Binding a mixed hydrophobic and charged surface on a DUF4309 domain-containing protein

Nonpolar side chains gain from being hidden from water, whereas charged ones pay to lose it unless they find a partner. The site on this target, a DUF4309 domain-containing protein, posed both problems at once, because its strands displayed aromatic and aliphatic groups among charged, mostly acidic ones. The binder was a minibinder of 74 residues with three helices.

Target sequence: MKFIKFFLIGYMVSILAGCGQGDSIVMNIEELERPSSVVSAATPSFLSFTWIEKGFNGVFAPSDQAIGKSQAEVVAQLGEPNEKGSYEGGHFYAYDRTTYIFSKKDDLLEAITMDISDYKVSADEMKRALGTPDRSEIDELSGYWTYHYELDDYTLYFEAQDEGSSLEFVWFMKNK

Starting binder sequence: MDLLSFDDFSEEEVLEGLREFQKELKEYSKTAFIIFRIILKFEGDDEDLTPEELAEFFERVAEMMEEFIEEEEQ

Structure prediction before any mutation:
């Protein structure tokens, strides 16, 4: 098994070593000042119960995009992506923080992921906004701690480096 | 059998390598990291992968990443 670790690390590292790398993307959201609302203040927050309400209808609240839209429908509402490409016949459109994944079967939107790390959302803030997750567990492939909200035919779930860390990613997808 | 003989590694050791690679990939390129995560979710979540299947999967991912990197250099 040592060579599989070497394959994983050596193979990918040698590919990565051939290119200069820019820094991370600048945040576009107005988070001009750290709210001092530590004491139960009602700050206009990134998360709200609207995420759950829209999620039951297959809609990703931050962008109002619905699972099942075509590539053309997404472009009509969001404009041209910053990056786009394909993998194994599936397509993706990447915008600033959010990536839209289209099914290789019918080319309709099937999943959305967003980098939310710059919002510095704690698990406690998430639970206050969205309620208690239906399930919390480690994802063994990624090592992230995950919090799942089961919304009928859809799942909204959040990832953190570990249970005590702020949220880094959110995924919204149709259940299989 | 030689390359794919995995008596020296547990499943946990393979998972640790995978997680370390993801951390390094994220620091290199957010786009490449997201693509890798998409591939893991749609190709890896439904089955237990043997070490041989995992090695073949990473060879395909490496080929895709090489193409992606070459296109960016153009």

All structures and binding changes described here were computed by a model, and none was measured at the bench. Each trial applied one or two swaps to the reference, meaning the best design up to that point. At the outset, the binder's helix 2 lay across the target's strands, helix 1 met the loop around target Leu141, and helix 3 and the opening loop touched the target's N-terminal segment.

Trial 1. Phe9→Ser was paired with Gln22→Leu. In the binder's opening loop, Phe9 had rested against target Met1 and Lys2, while Gln22 in helix 1 had hydrogen-bonded to the backbone of target Leu141. Introducing the pair left the predicted affinity essentially unchanged. Ser9 found no lasting partner, Leu22 lay against target Ser142, and the binder shifted, giving up contacts with target Phe3, Tyr11 and Ile15. Neither the ring nor the hydrogen bond seemed indispensable, and the swaps were not kept.

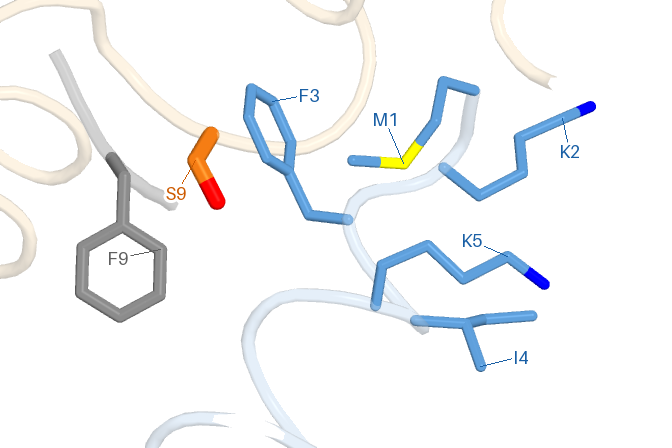
Phe9→Ser beside target Met1, Lys2, Phe3, Ile4 and Lys5, with the old side chain in gray, the new one in orange and target residues in blue. Here and below, any dashes link polar atoms that lie close in one sampled model; the description keeps to bonds found in a majority of the models.

Trial 2. Lys41→Asp reversed a charge in helix 2, where the lysine had hydrogen-bonded to target Tyr157 and leaned on Trp171. One would expect this variant to bind about as tightly as the reference, which stayed in place. Asp41 retained a hydrogen bond to Tyr157 but lost Trp171 and sat near the like charge of target Asp139. In the shifted pose, binder Thr31 and Ile35 reached target Phe92 and Tyr87, respectively, which may have offset those costs.

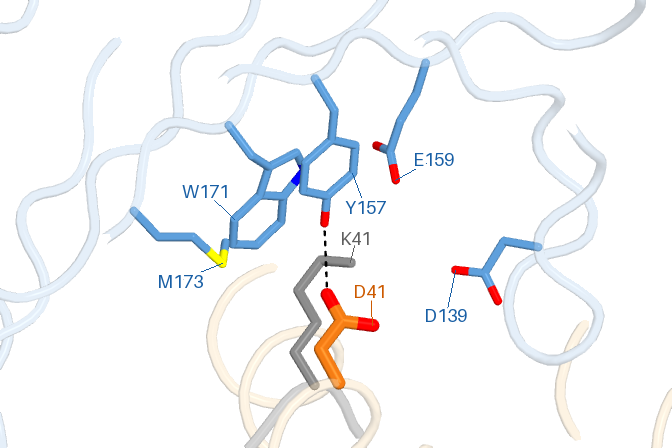
Lys41→Asp with target Asp139, Tyr157, Glu159, Trp171 and Met173.

Trial 3. Gln22→Val came with Asp45→Thr. Gln22 had supplied the hydrogen bond to the backbone of target Leu141, and Asp45, in the loop after helix 2, had made no persistent contact. Introduced together, the swaps compromised the predicted affinity and were discarded. The model could not place this binder reliably, so there were no new contacts to read. The missing hydrogen bond was an insufficient explanation, since the leucine variant had also lacked it. Valine, branched close to the backbone, may have suited the helix less well, but the threonine could not be ruled out.

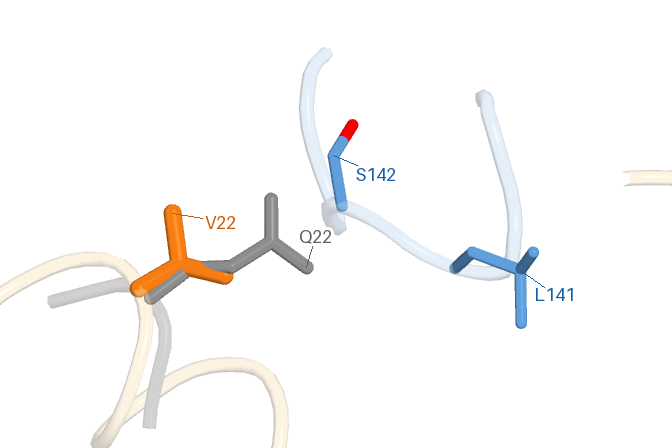
Gln22→Val with target Leu141 and Ser142.

Trial 4. Glu13→Trp put a large aromatic group at a helix 1 position that had no regular partner on the target. What this did to predicted binding was essentially nothing, and the reference stood. Trp13 found no partner either, although binder Glu24 and Ile69 picked up target Leu16 and Cys19, and binder Phe6 lost target Phe3. The ring presumably had no target surface against which to bury itself.

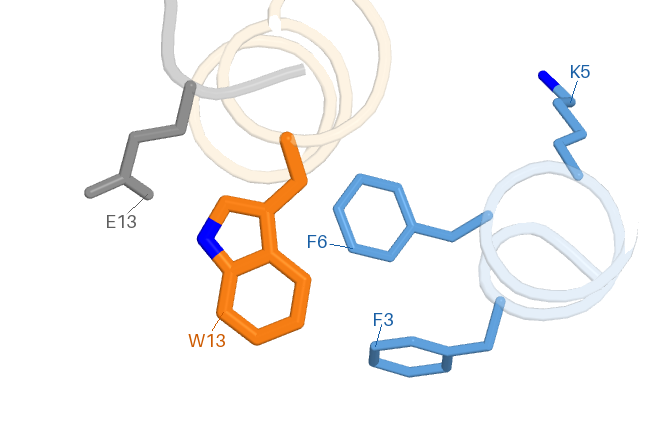
Glu13→Trp with target Phe3, Lys5 and Phe6.

Trial 5. Glu27→His was combined with Asp45→Ala. Glu27, in helix 1, had only grazed target Gln21, and Asp45 had stood clear of the interface. With the reference as the baseline, the pair kept computed affinity level and was not adopted. Neither new residue engaged the target consistently, and the pose moved. Both carboxylates appeared dispensable, which suggested that simply losing the charge of Asp45 had not caused the decline in trial 3.

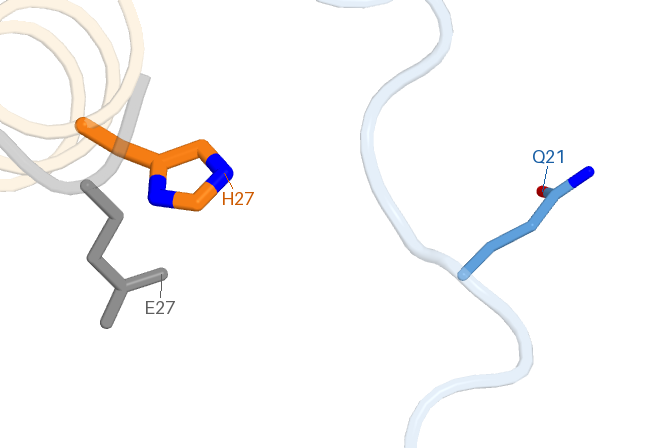
Glu27→His with target Gln21.

Trial 6. Ile38→Asp altered the middle of helix 2, where the isoleucine had nestled among target Tyr87, Ile101 and Trp171. Per the model, this swap probably impaired recognition of the target severely, and it was dropped. No dependable binding arrangement emerged. The likely reason was that this patch called for a nonpolar side chain: a carboxylate would have shed water there with no positive partner, while also forfeiting the isoleucine's hydrophobic contacts.

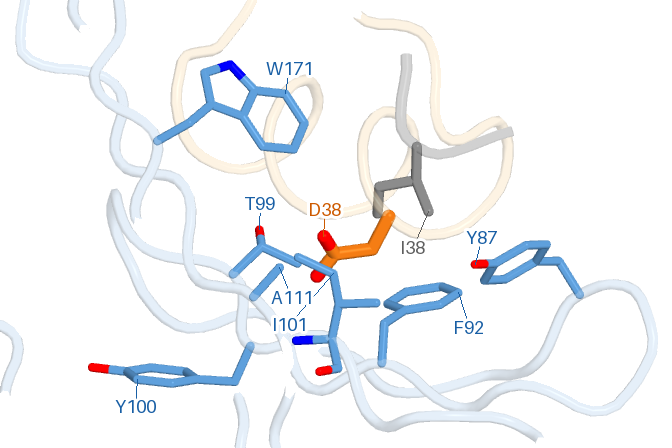
Ile38→Asp, with the variant laid onto the earlier design's pose, among target Tyr87, Phe92, Thr99, Ile101, Ala111 and Trp171.

Trial 7. Leu3→Ile moved the branch point of a side chain in the opening loop that had lain against target Phe3. Introducing it made no appreciable difference to predicted affinity, so the reference remained. The binder shifted, Ile3 held no contact, and binder Phe6 also parted from target Phe3. This meeting of the two chain ends evidently contributed little.

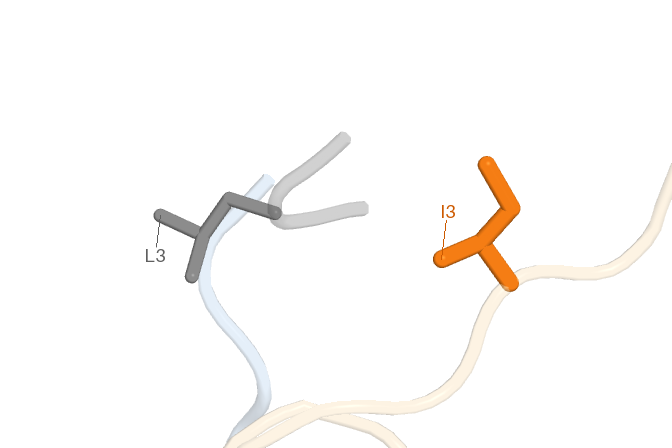
Leu3→Ile, with the old binder laid onto the new pose and no target residue near enough to draw.

Trial 8. Leu3→Met accompanied Arg19→Ala. Leu3 had touched target Phe3, while Arg19 in helix 1 had hydrogen-bonded to the backbone of target Glu140 and stretched along Glu140, Ser142 and Gly143. One would expect this variant to bind more weakly than the reference, and it was set aside. Its position on the target was too uncertain to interpret. Arg19→Ala was the likelier cause, because alanine could reproduce neither arginine's reach nor its hydrogen bond, and the Leu3 contact had just appeared expendable. Neither swap was tested alone, however.

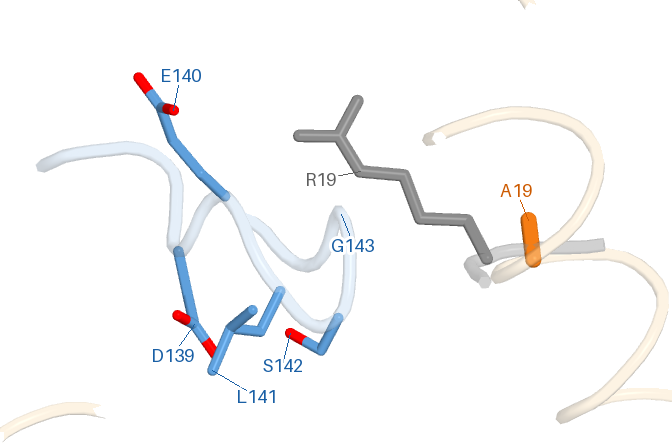
Arg19→Ala, with the variant laid onto the earlier design's pose, beside the target stretch from Asp139 to Gly143.

Trial 9. Glu66→Tyr replaced a helix 3 residue that had leaned on target Ile15. Introduced into the binder, the tyrosine conserved the modelled affinity and was not carried forward. It merely brushed target Tyr11 in a shifted pose, while binder Phe6 traded target Phe3 for Phe7. Such glancing contact probably buried too little of the ring to matter.

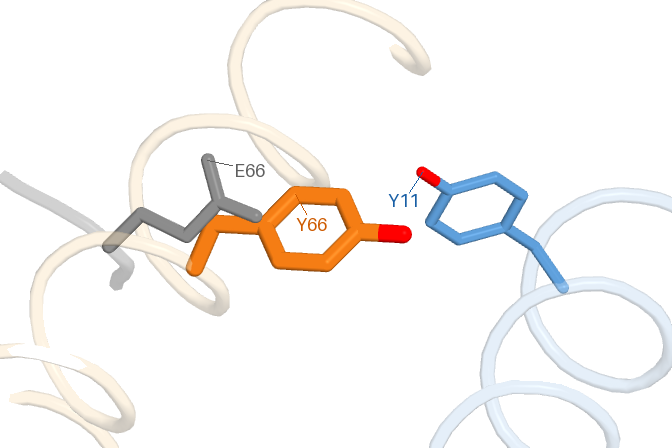
Glu66→Tyr near target Tyr11, with the old binder laid onto the new pose.

Trial 10. Glu66→Asp and Glu73→Arg both fell in helix 3. Glu66 had contacted target Ile15, and Glu73 had skimmed target Gly18 and Cys19. The predicted effect on binding was negligible, and the reference was retained. Neither replacement held on to the target, and as the pose moved, binder Phe6, Tyr28 and Ile69 lost target Phe3, Leu16 and Ile15, respectively. That these losses cost so little suggested that the target's N-terminal segment was a loose partner.

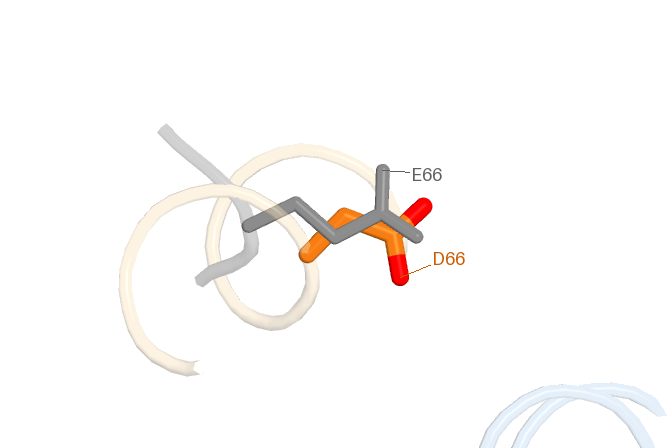
Glu66→Asp, with the old binder laid onto the new pose and no target residue within drawing range.

Trial 11. Phe6→Leu removed a ring in the opening loop that had rested on target Phe3 and Ile4. Relative to the reference, it kept predicted affinity at baseline and was not taken up. Leu6 had no consistent partner, and the repositioned binder let go of target Tyr11, Ile15 and Leu16 while its Thr31 reached target Phe92. Hydrophobic contact with the N-terminal segment again looked optional.

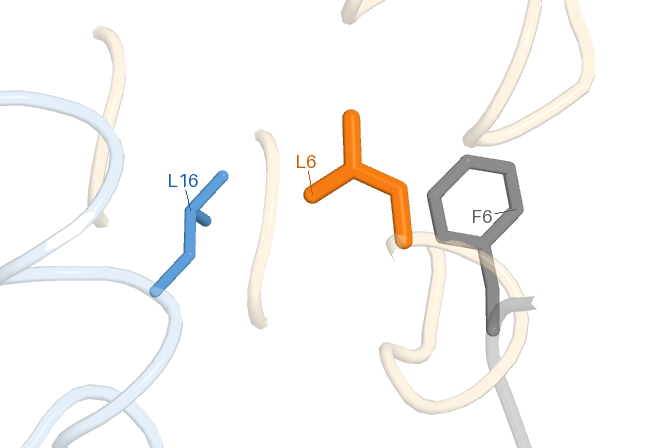
Phe6→Leu with target Leu16, the old binder being laid onto the new pose.

Trial 12. Leu4→Phe enlarged a side chain in the opening loop that had made only slight contact with target Phe3. Per the model, recognition probably stayed intact without improving, so the reference held. The new ring did not settle on the target, which likely explained why its size brought nothing. Elsewhere in the shifted complex, binder Arg37 formed a salt bridge with target Asp139, with no evident net benefit.

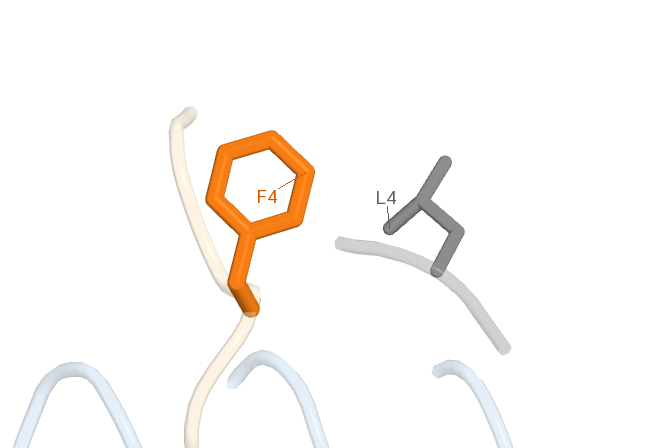
Leu4→Phe, with the old binder laid onto the new pose and no target residue close enough to show.

Trial 13. Arg60→Tyr was made together with Phe68→Asn in helix 3. Arg60 had formed a salt bridge with target Glu88, and Phe68 had lightly touched target Glu83. Introducing both left the computed affinity about where it had been, and neither was kept. The new residues stayed off the target, and the binder shifted, gaining target Phe92 through Thr31 and losing target Phe3, Tyr11 and Leu16. The salt bridge from position 60 was apparently expendable, perhaps because exposure to water weakened it.

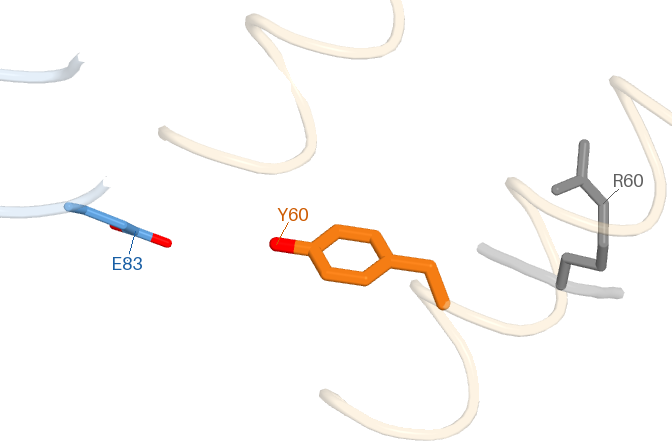
Arg60→Tyr with target Glu83, the old binder being laid onto the new pose.

Trial 14. Val61→Lys placed a long, positive side chain in helix 3, where valine had contacted target Met12. One would expect this variant to bind much more tightly, and it became the reference. Lys61 formed a salt bridge with target Glu88. The pose changed so that binder Thr31, Ile35 and Leu40 met target Phe92, Tyr87 and Leu141, respectively, while contacts with target Phe3, Tyr11 and Ile15 disappeared. Some of these changes had occurred earlier without benefit, and the bridge from Arg60 to the same glutamate had seemed dispensable. The gain therefore plausibly came from where the new charge sat, helping to seat the binder on the strands and loop instead of the N-terminal segment.

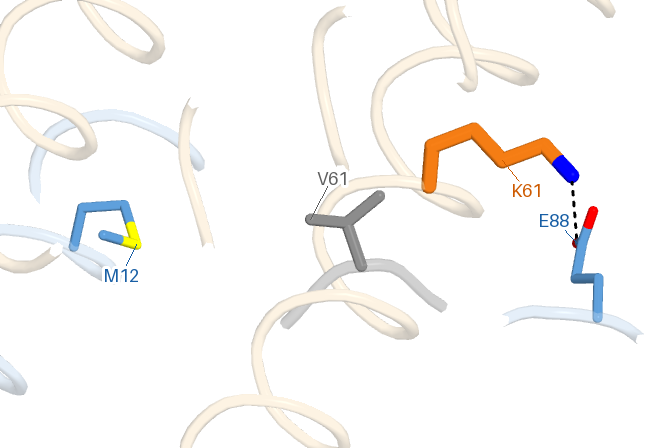
Val61→Lys with target Met12 and Glu88.

Trial 15. Phe42→Arg and Gly44→Ala were added at the end of helix 2 in the Lys61 design. Phe42 had lain against target Glu110 and Ala111, and Gly44 had just reached target Leu141. Together the swaps improved the predicted affinity, and both entered the reference. Arg42 formed a salt bridge with Glu110 and hydrogen bonds to target Tyr87 and the backbone of target Phe102, while Ala44 still only grazed Leu141. Binder Lys41 gained target Met173 and binder Asp46 paired with target Lys176, although binder Asp45 came near the like charge of target Asp139. Arginine probably suited this acidic edge better than a nonpolar ring, and alanine may have steadied the helix, but their contributions were not separated.

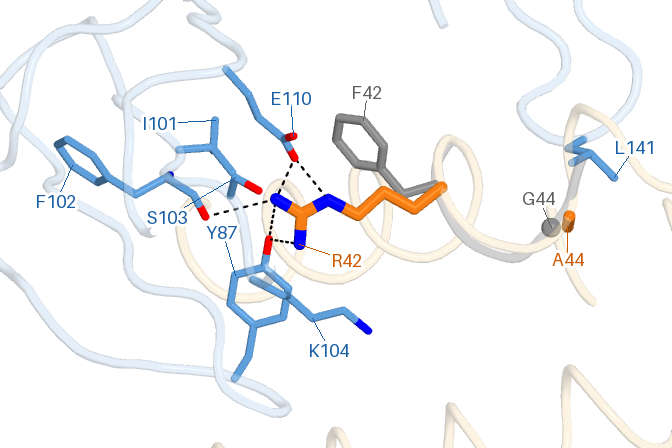
Phe42→Arg and Gly44→Ala with target Tyr87, Ile101, Phe102, Lys104, Glu110 and Leu141.

Trial 16. Leu4→Asn made a position in the opening loop polar, where the leucine by then had no lasting contact with the target. It did essentially nothing to predicted binding, and the reference kept its leucine. Asn4 was equally unengaged. As with phenylalanine earlier, the chemistry here seemed immaterial because the side chain lay outside the interface.

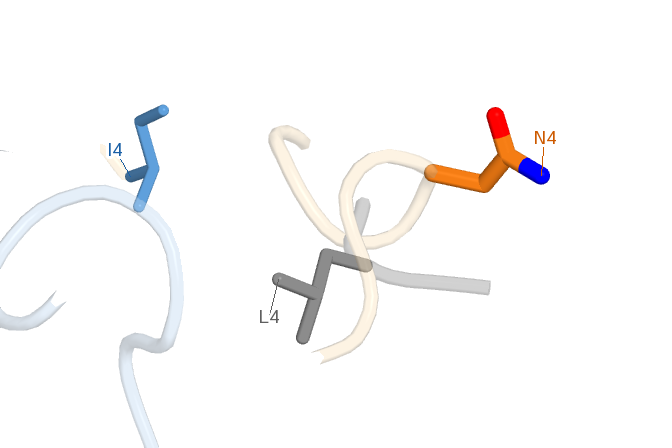
Leu4→Asn with target Ile4.

Trial 17. Ile38→Phe changed the helix 2 residue that, in the current reference, sat against target Ile101 and Trp171. With that design as the baseline, the swap raised predicted affinity and was kept. Phe38 retained those partners and extended to target Tyr87, Glu110, Ala111 and Met173. As the pose adjusted, binder Ile35 reached Ile101 and binder Arg42 lay along Glu110 and Met173, although its hydrogen bond to target Phe102 and the salt bridge from binder Asp46 were lost. Taken with the aspartate result, this suggested a hydrophobic patch with more room than isoleucine had filled.

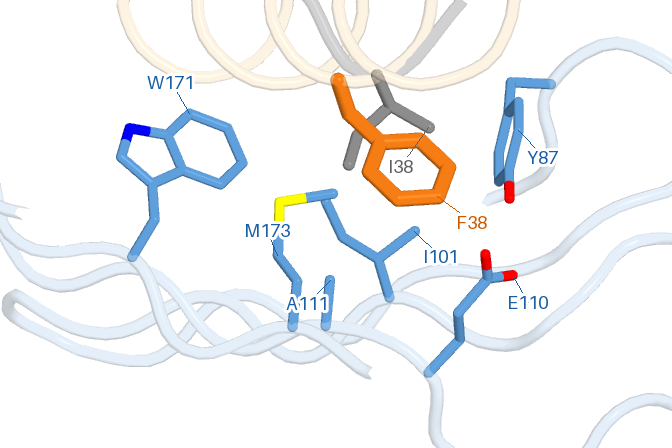
Ile38→Phe among target Tyr87, Ile101, Glu110, Ala111, Trp171 and Met173.

The best design overall carried Ile38→Phe, Phe42→Arg, Gly44→Ala and Val61→Lys. It was predicted to bind far better than the starting design, and its interface was modelled with confidence.

Final binder sequence: MDLLSFDDFSEEEVLEGLREFQKELKEYSKTAFIIFRFILKREADDEDLTPEELAEFFERKAEMMEEFIEEEEQ

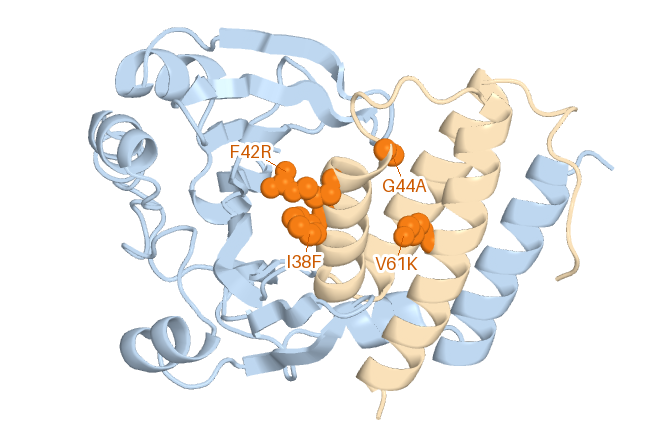
The whole final complex, with the target in pale blue, the binder in pale orange and the side chains that differ from the start as orange spheres.

The predictions favored a binder whose helix 2 laid nonpolar side chains across the target's strands. Position 38 was central, and the preferred residue there was a large aromatic one spanning target Tyr87, Ile101, Trp171 and Met173. Binder Phe33, Ile34, Ile35 and Ile39 extended this surface in the final model, and Leu15, Leu18, Leu40 and Leu54 gathered around target Leu141, though none of these was varied.

Around that core, the predictions favored long, positive side chains facing the target's acids: lysine at 61 for Glu88 and, in a design that also had alanine at 44, arginine at 42 for Glu110. Binder Arg19 at target Glu140 appeared worth preserving. The untested Lys26, Lys30 and Arg37 followed the same pattern, pairing with target Glu168, Asp115 and the Asp139 and Glu159 pair, respectively. Positive charge was not required everywhere, since positions 41 and 60 tolerated its removal.

Above all, the predictions argued against a carboxylate at position 38. Less decisively, because the swaps came in pairs, they argued against shortening Arg19 or placing valine at 22. They gave no reward for added bulk at positions that stayed off the target, or for adjusting contacts with its N-terminal segment.